Biochemist: The target is the plasmid stabilization system protein ParE: MYRISITAQAQAEADAAYAWMYEHISPIFAEKWYQQLFENIETLTRHPNRCPIASESHKFPVEIRELLYGRSKHSKHRILFTVADDVVQILYVRHTARDEEES
The starting nanobody, numbered sequentially along its chain, is: QVQLQESGGGLVQAGGSLRLSCAASGSIGRIYAMGWYRQAPGKEREFVAGILNSGSRNYADSVKGRFTISRDNDTVYLQMNSLKPEDTAVYYCAALISDPYYGGALYVYWGQGTQVTVSS

Modelled complex:
Amino acid sequence: MYRISITAQAQAEADAAYAWMYEHISPIFAEKWYQQLFENIETLTRHPNRCPIASESHKFPVEIRELLYGRSKHSKHRILFTVADDVVQILYVRHTARDEEES
Amino acid sequence: QVQLQESGGGLVQAGGSLRLSCAASGSIGRIYAMGWYRQAPGKEREFVAGILNSGSRNYADSVKGRFTISRDNDTVYLQMNSLKPEDTAVYYCAALISDPYYGGALYVYWGQGTQVTVSS
Repeated sequence: MYRISITAQAQAEADAAYAWMYEHISPIFAEKWYQQLFENIETLTRHPNRCPIASESHKFPVEIRELLYGRSKHSKHRILFTVADDVVQILYVRHTARDEEES
Repeated sequence: QVQLQESGGGLVQAGGSLRLSCAASGSIGRIYAMGWYRQAPGKEREFVAGILNSGSRNYADSVKGRFTISRDNDTVYLQMNSLKPEDTAVYYCAALISDPYYGGALYVYWGQGTQVTVSS
């Protein structure tokens, strides 16, 4: 089993997304989204290499994988992480790009 | 403001060894990861090896068992043993470093590259 480590950047991005949804959608939606985000992150304790290498992985000093989370354009996020030995390090929680949503 | 300085490249015969170094300097927050990429003529840049702040390491299959990445403070090393002509490339150092003032923002920095040439 892998140990999960979350960067301050990733935590801040998750908290910002939560705050935005709380204010602009509803508190109930935001709370459910936040809980499910961390449930999805927890799944990476098992078989994290099942997730594909991110297209921008070559821009980082380590290989970056992505896990997609969310069911709508407003809540769809990429969990960007790296795997080394028995560690999964969560680097970013990023909303999908606006251009991708328009295609 | 952050600089990566590579050294240790050169010409070596097949079967030989080289040790690359890359030192980070400047206004450095926390270094979360450092690693090496390489780019051979006519090919796309490829991942070689990476090391996390925890000391955990990852290697490309093509170098596993021959190359060893290590880190001492703000310097990353790549020990390259049993070198092959296929290892000929420009090797680039990269680092993932946090903002020292607003602890959380992560930025990627790249070195200028160092040439490794392995003759047969």

Structural biologist: Every structure and binding effect here is a prediction, and none has been measured.

Biochemist: Can I order A94T+L96S+L106P without worrying about losing binding?

Structural biologist: No, predicted binding drops sharply, with no reliable pose. In the starting CDR3, Ala94 touches target Pro61, Leu96 rests on Phe60, Pro61 and Leu91, and Leu106 on Thr7, Gln9 and Tyr92. Replacing both leucines probably strips away hydrophobic packing.

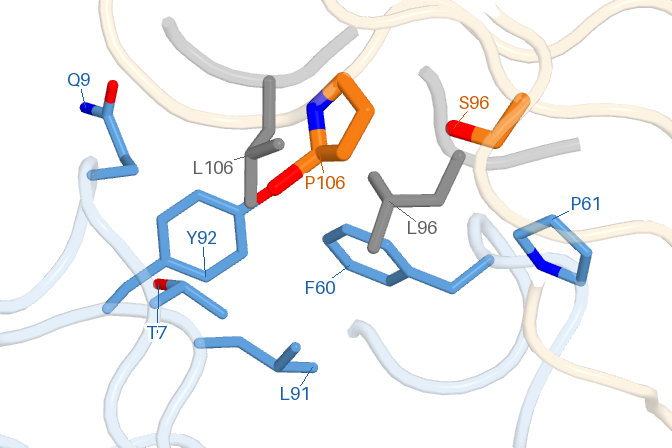
L106P and L96S near target Gln9, Phe60, Pro61 and Tyr92, with old side chains gray, new ones orange and target residues blue. In every panel, a dashed line is a polar contact in that particular model; some don't hold up in repeat predictions, and the text doesn't count them.

Biochemist: Does A33V+G50L+L96F compromise recognition of the target?

Structural biologist: Yes, predicted recognition is badly compromised, and the pose is uncertain. Binder Ala33, Gly50 and Leu96 all lie around target Pro61 and Val62, so enlarging them together may crowd that loop.

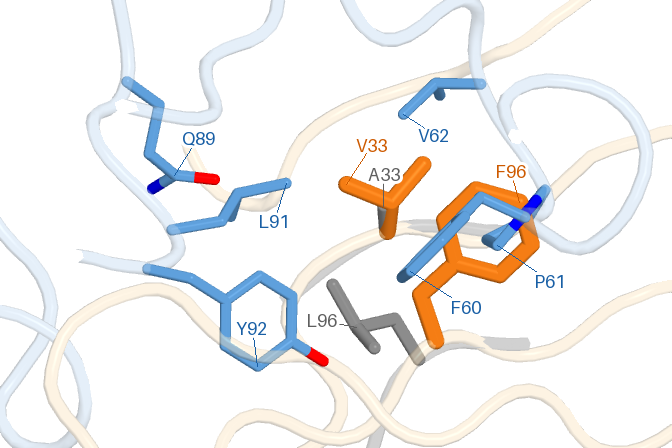
L96F and A33V, overlaid on the earlier pose, near target Phe60, Pro61 and Val62.

Biochemist: Is G50E+G55A+G103Y bad news for binding?

Structural biologist: Yes, predicted binding suffers greatly, with no dependable pose. Binder Gly50 only grazes target Pro61 and Val62, Gly55 grazes Asp85, and Gly103 makes no lasting contact. Glutamate may fit poorly beside that nonpolar pair, or the loops may need glycine's flexibility.

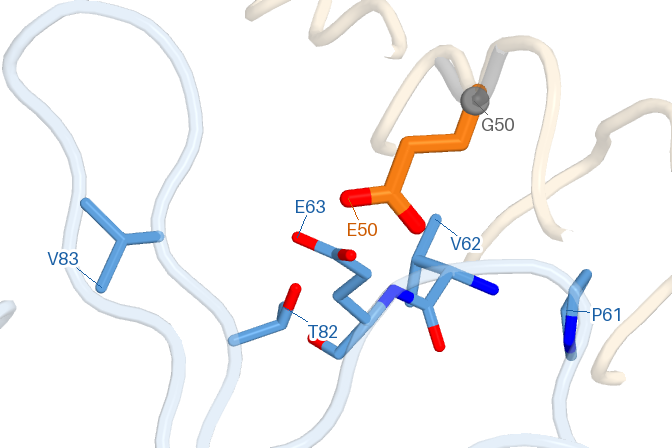
G50E, overlaid on the earlier pose, near target Pro61, Val62 and Glu63.

Biochemist: Assess whether N58S damages binding to the target.

Structural biologist: It doesn't; predicted binding improves, making this candidate the current lead. Like asparagine, this CDR2 serine sits against target Ala84, while binder Gly104 loses its backbone hydrogen bond to target Gln9. The smaller residue may fit more easily, though the contacts don't explain the gain.

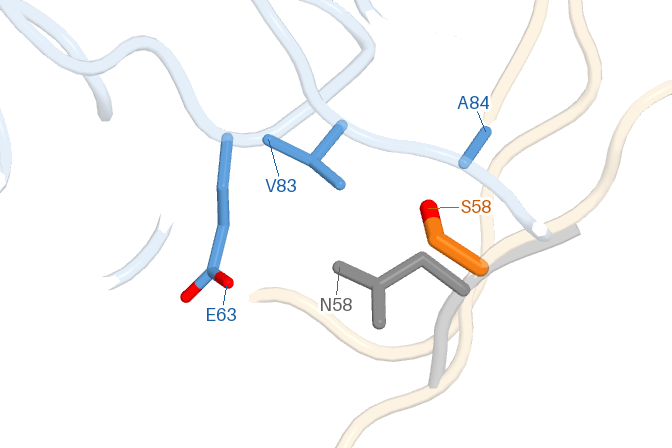
N58S beside target Glu63, Val83 and Ala84.

Biochemist: Can I order G50F+S56F+R57K and expect to keep binding?

Structural biologist: No, binding likely drops steeply, and no convincing pose emerges. In the current lead, Ser56 nestles against target Ala84, Asp85 and Val87, and Arg57's backbone hydrogen-bonds to Asp85. Lysine could keep that bond, so I suspect the bulky rings more.

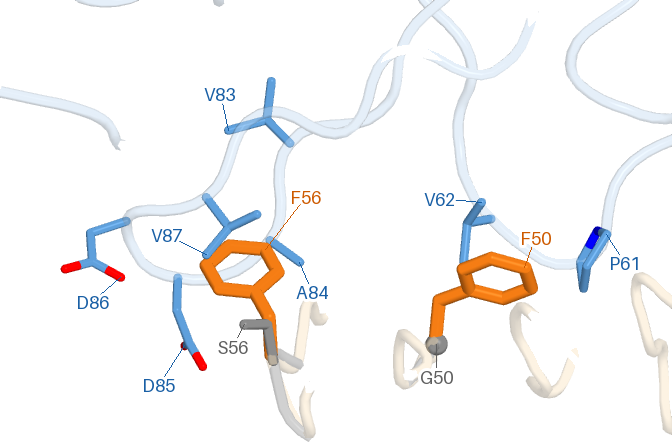
S56F and G50F, overlaid on the earlier pose, near target Val62, Ala84, Asp85 and Val87.

Biochemist: Does A33Q+S54L+Y101E compromise recognition?

Structural biologist: No, predicted recognition improves, and this becomes the current lead. In CDR1, Ala33 touches only target Val62. Glutamine also reaches Pro61 and Leu91, and its amide hydrogen-bonds to Thr82, Gln89 and the Val62 backbone. Binder positions 54 and 101 make no lasting contact before or after, so Gln33 is the likeliest contributor, though this candidate cannot isolate it.

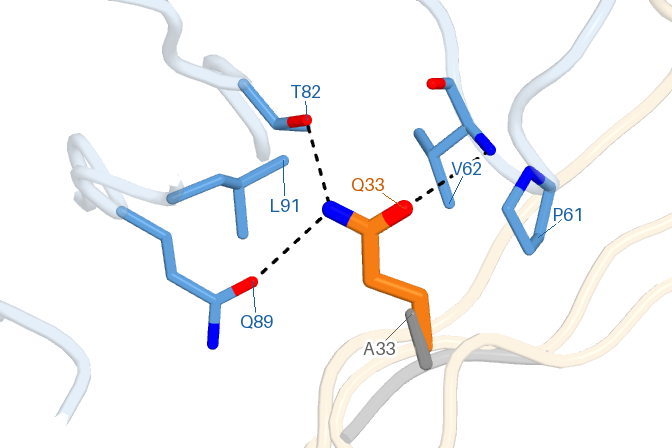
A33Q among target Pro61, Val62, Thr82, Gln89 and Leu91.

Biochemist: Is S58H bad news for binding?

Structural biologist: Yes, predicted binding suffers badly. Serine sits against target Ala84, whereas histidine hardly reaches it, and binder Tyr37 and Arg45 lose hydrogen bonds to the backbone of target Ser57 and His58, respectively. With serine also beating asparagine, I infer that this position favors a small residue.

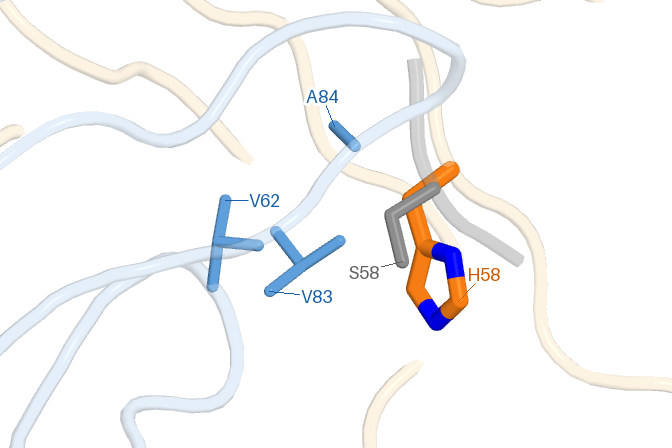
S58H beside target Val62, Val83 and Ala84.

Biochemist: Assess whether G50P+I51V+L52I damages binding.

Structural biologist: It does; predicted binding falls heavily, leaving no trustworthy pose. Binder Gly50 and Ile51 only brush target Val62, while Leu52 lies on Ala84 and Gln89. Proline and two beta-branched residues may distort the start of CDR2.

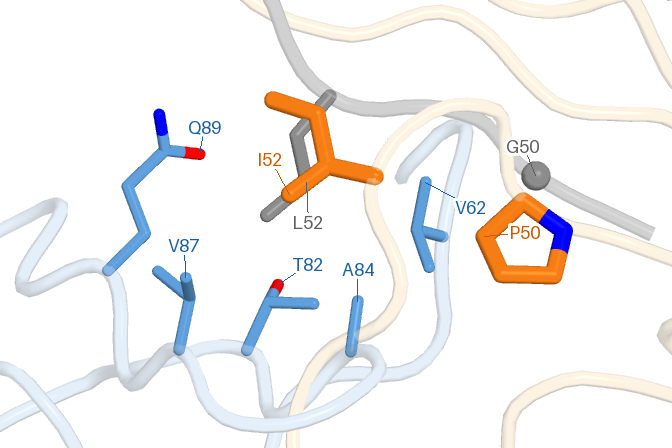
L52I and G50P, overlaid on the earlier pose, near target Val62, Ala84 and Gln89.

Biochemist: Can I order I51F+A95I+V108E without risking binding?

Structural biologist: No, binding likely drops sharply, and the pose is unresolved. Binder Val108 covers target Phe60 and Pro61, where burying a charge should be costly. Binder Ile51 and Ala95 scarcely meet the target, but enlarging them could disturb the nanobody's fold.

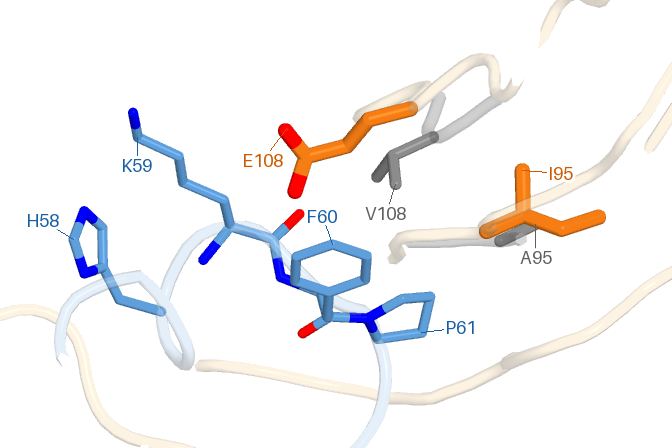
V108E and A95I, overlaid on the earlier pose, near target Phe60 and Pro61.

Biochemist: Does L96T+A105F+L106M compromise recognition?

Structural biologist: Yes, predicted recognition is compromised. Binder Thr96 keeps target Pro61 but loses Phe60 and Leu91, and binder Gln33 loses its hydrogen bonds to Val62 and Thr82. Those losses apparently outweigh the binder's new contacts, Phe105 on target Gln9 and Met106 on Leu91.

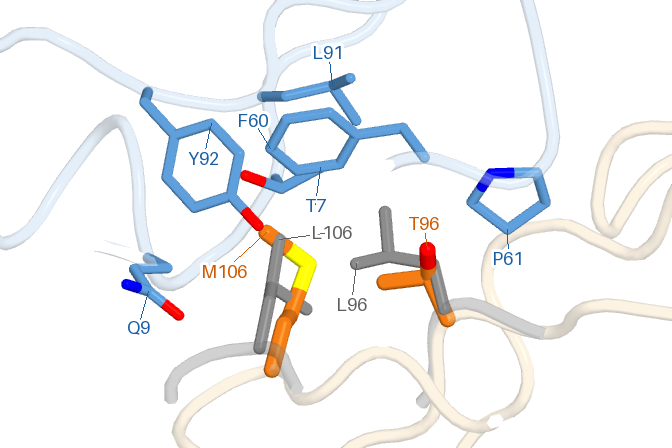
L106M and L96T near target Gln9, Phe60, Pro61, Leu91 and Tyr92.

Biochemist: Is N53E+Y102D+G103N bad news for binding?

Structural biologist: No, good news: predicted binding rises, and this is now the current lead. Binder Glu53 gives up asparagine's hydrogen bond to target Gln89, while neighboring Leu52 gains contact with target Val87. Binder positions 102 and 103 still have no stable contact. These changes don't clearly explain the gain, and no single mutation can take credit.

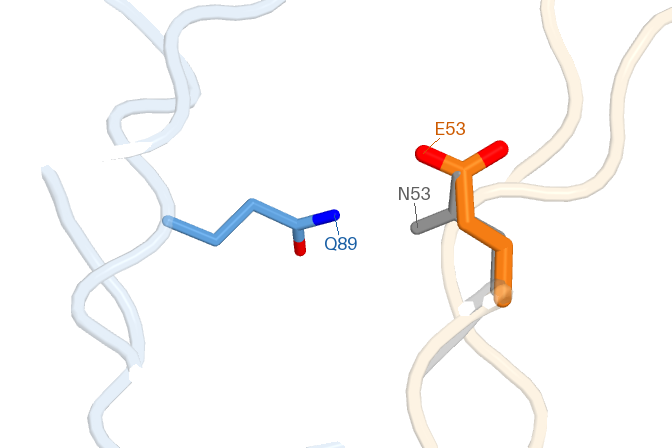
N53E beside target Gln89.

Biochemist: Assess whether Q33A damages binding.

Structural biologist: It does; predicted binding suffers severely. Alanine still touches target Val62 but loses Pro61 and the hydrogen bonds to Thr82, Gln89 and the Val62 backbone. This reversal isolates binder Gln33, and suggests that its reach and polar tip matter.

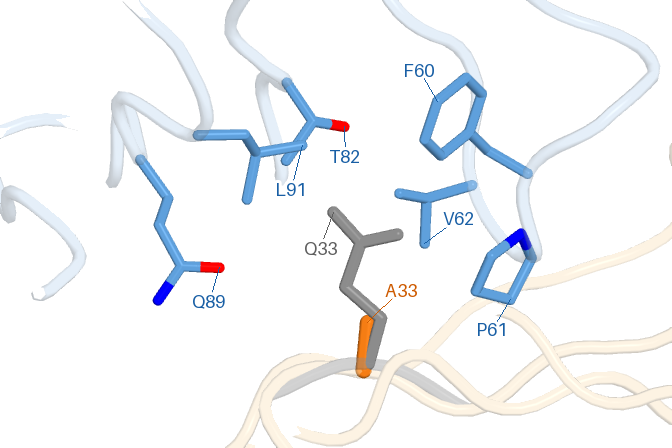
Q33A among target Pro61, Val62, Thr82 and Gln89.

Biochemist: Can I order L96M without worrying about losing binding?

Structural biologist: Yes, binding should hold about steady. Methionine covers target Phe60, Pro61 and Leu91 just as leucine does, so a flexible hydrophobic side chain of similar size seems sufficient. With no clear gain, the current lead keeps Leu96.

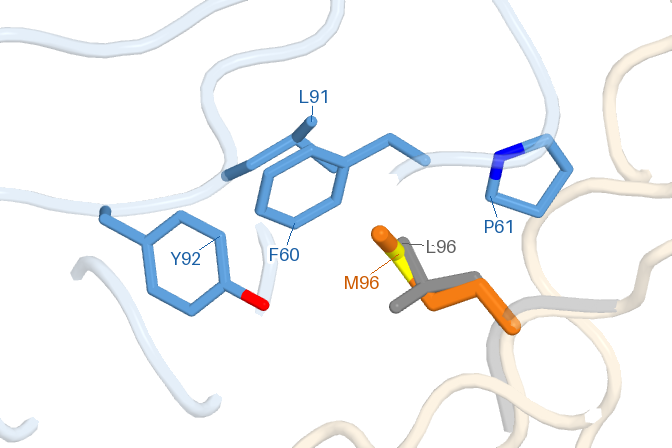
L96M beside target Phe60, Pro61 and Leu91.

Biochemist: Does S56L compromise recognition?

Structural biologist: Yes, predicted recognition is greatly compromised. Leucine meets the same target residues as serine, Ala84, Asp85 and Val87, but binder Arg57 loses its backbone-to-backbone hydrogen bond with Asp85. Binder Leu52 also leaves target Val87, and Phe47 leaves Glu63. The added bulk probably shifts CDR2.

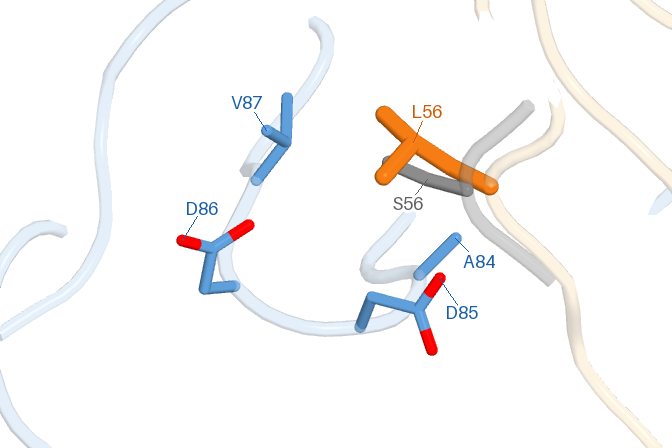
S56L beside target Ala84, Asp85 and Val87.

Biochemist: Is G55L+A95T+L106I bad news for binding?

Structural biologist: Yes, predicted binding suffers heavily. Binder Ile106 keeps leucine's contacts with target Gln9 and Tyr92 but loses Thr7. Binder positions 55 and 95 still only skim target Asp85 and Pro61. One lost contact hardly explains so large a drop, so backbone strain may contribute.

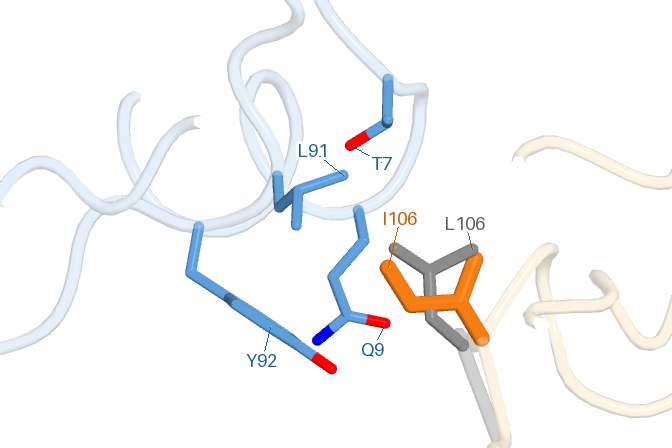
L106I near target Thr7, Gln9 and Tyr92.

Biochemist: Assess whether Q33L+M34K+E53T damages binding.

Structural biologist: It does; predicted binding falls steeply. Binder Leu33 still lies against target Pro61 and Val62, but cannot make glutamine's side-chain hydrogen bonds. Binder Lys34 hardly meets the target and puts a charge at a usually inward-facing position, while Thr53 loses a faint contact with target Gln89. The result fits a need for polarity at 33, without isolating it.

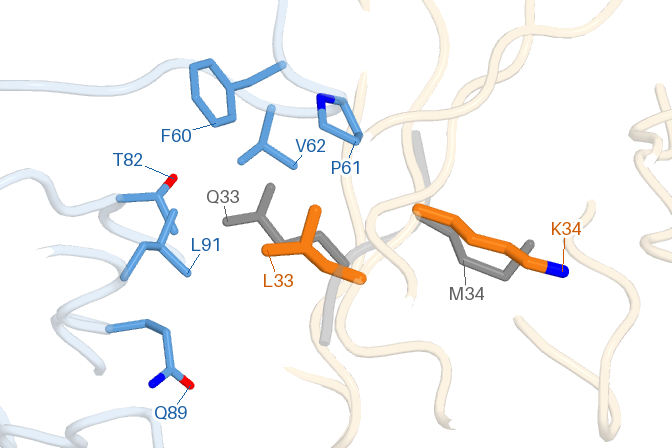
Q33L and M34K near target Pro61, Val62, Thr82 and Gln89.

Biochemist: Can I order Y32A+S56G+L96F and expect to keep binding?

Structural biologist: No, binding likely drops sharply. Binder Ala32 loses tyrosine's contact with target Thr7, though its backbone bonds to Gln89, and Gly56 largely lets go of target Ala84, Asp85 and Val87. Binder Phe96 adds target Tyr92 to leucine's contacts, but that apparently doesn't compensate, and the ring may itself fit poorly.

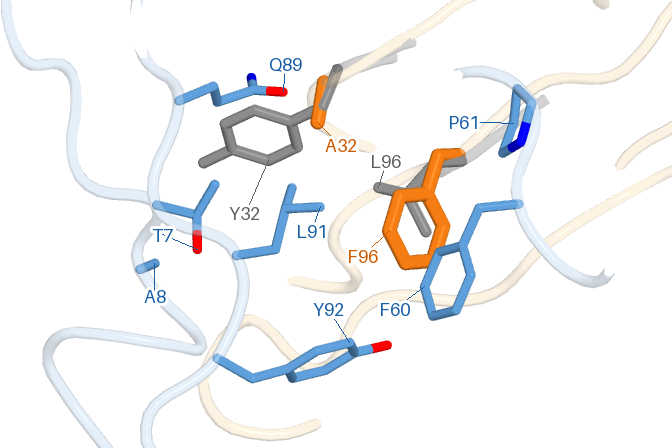
L96F and Y32A near target Thr7, Phe60, Gln89 and Tyr92.

Biochemist: Does G35M+R57Q+L96V compromise recognition?

Structural biologist: Yes, predicted recognition is severely compromised, with no credible pose. Binder Gly35 lies just by target Pro61, where methionine may lack room, and valine may be too short to replace Leu96 on Phe60 and Leu91. Binder Arg57 bonds to target Asp85 through its backbone, which glutamine could in principle preserve.

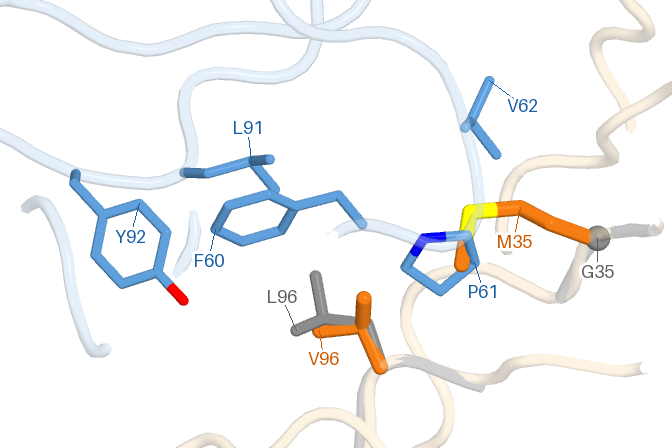
L96V and G35M, overlaid on the earlier pose, near target Phe60, Pro61 and Leu91.

Biochemist: Is L52V bad news for binding?

Structural biologist: Yes, predicted binding suffers. Valine keeps leucine's contacts with target Ala84 and Gln89 but loses Val87, probably because it is shorter. A new backbone hydrogen bond from binder Tyr32 to target Gln89 doesn't make up the difference, so Leu52 stays.

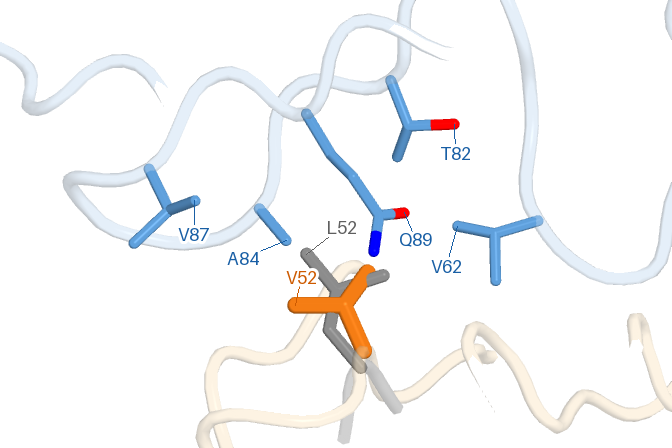
L52V beside target Ala84, Val87 and Gln89.

Biochemist: Which design comes out best?

Structural biologist: The one carrying A33Q+N53E+S54L+N58S+Y101E+Y102D+G103N, which is predicted to bind far better than the start, with a confidently modelled interface. Its sequence is: QVQLQESGGGLVQAGGSLRLSCAASGSIGRIYQMGWYRQAPGKEREFVAGILELGSRSYADSVKGRFTISRDNDTVYLQMNSLKPEDTAVYYCAALISDPEDNGALYVYWGQGTQVTVSS

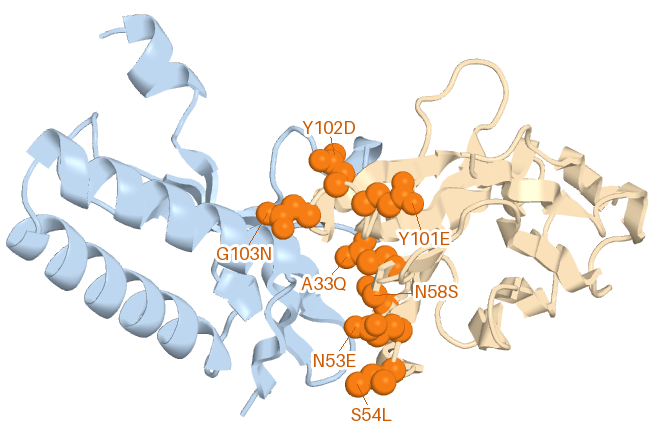
The final complex, with the target pale blue, the binder pale orange and side chains that differ from the start as orange spheres.

Biochemist: What does this target want from a binder?

Structural biologist: The predictions favor nonpolar cover over the target's Phe60–Pro61–Val62 loop. Binder Ala94, Val108 and leucine or methionine at 96 supply it, along with framework Tyr37 and Phe47, while Trp110 rests on target Lys59. Beside that cover they favor glutamine at binder position 33, hydrogen-bonding to target Thr82, Gln89 and the Val62 backbone.

Around target Ala84, Asp85 and Val87, they favor leucine at binder position 52 and small serines at 56 and 58, with the backbone of 57 free to bond to Asp85. At the other edge, binder Tyr32 and Leu106 cover target Thr7, with Leu106 also holding Gln9 and Tyr92.

The single mutations argue against bulk at binder positions 56 and 58 and against shortening 33 or 52. Less certainly, since the evidence comes from combinations, the predictions favor keeping glycine at 35 and 50, and avoiding short side chains at 96, proline at 106 and charge at 108.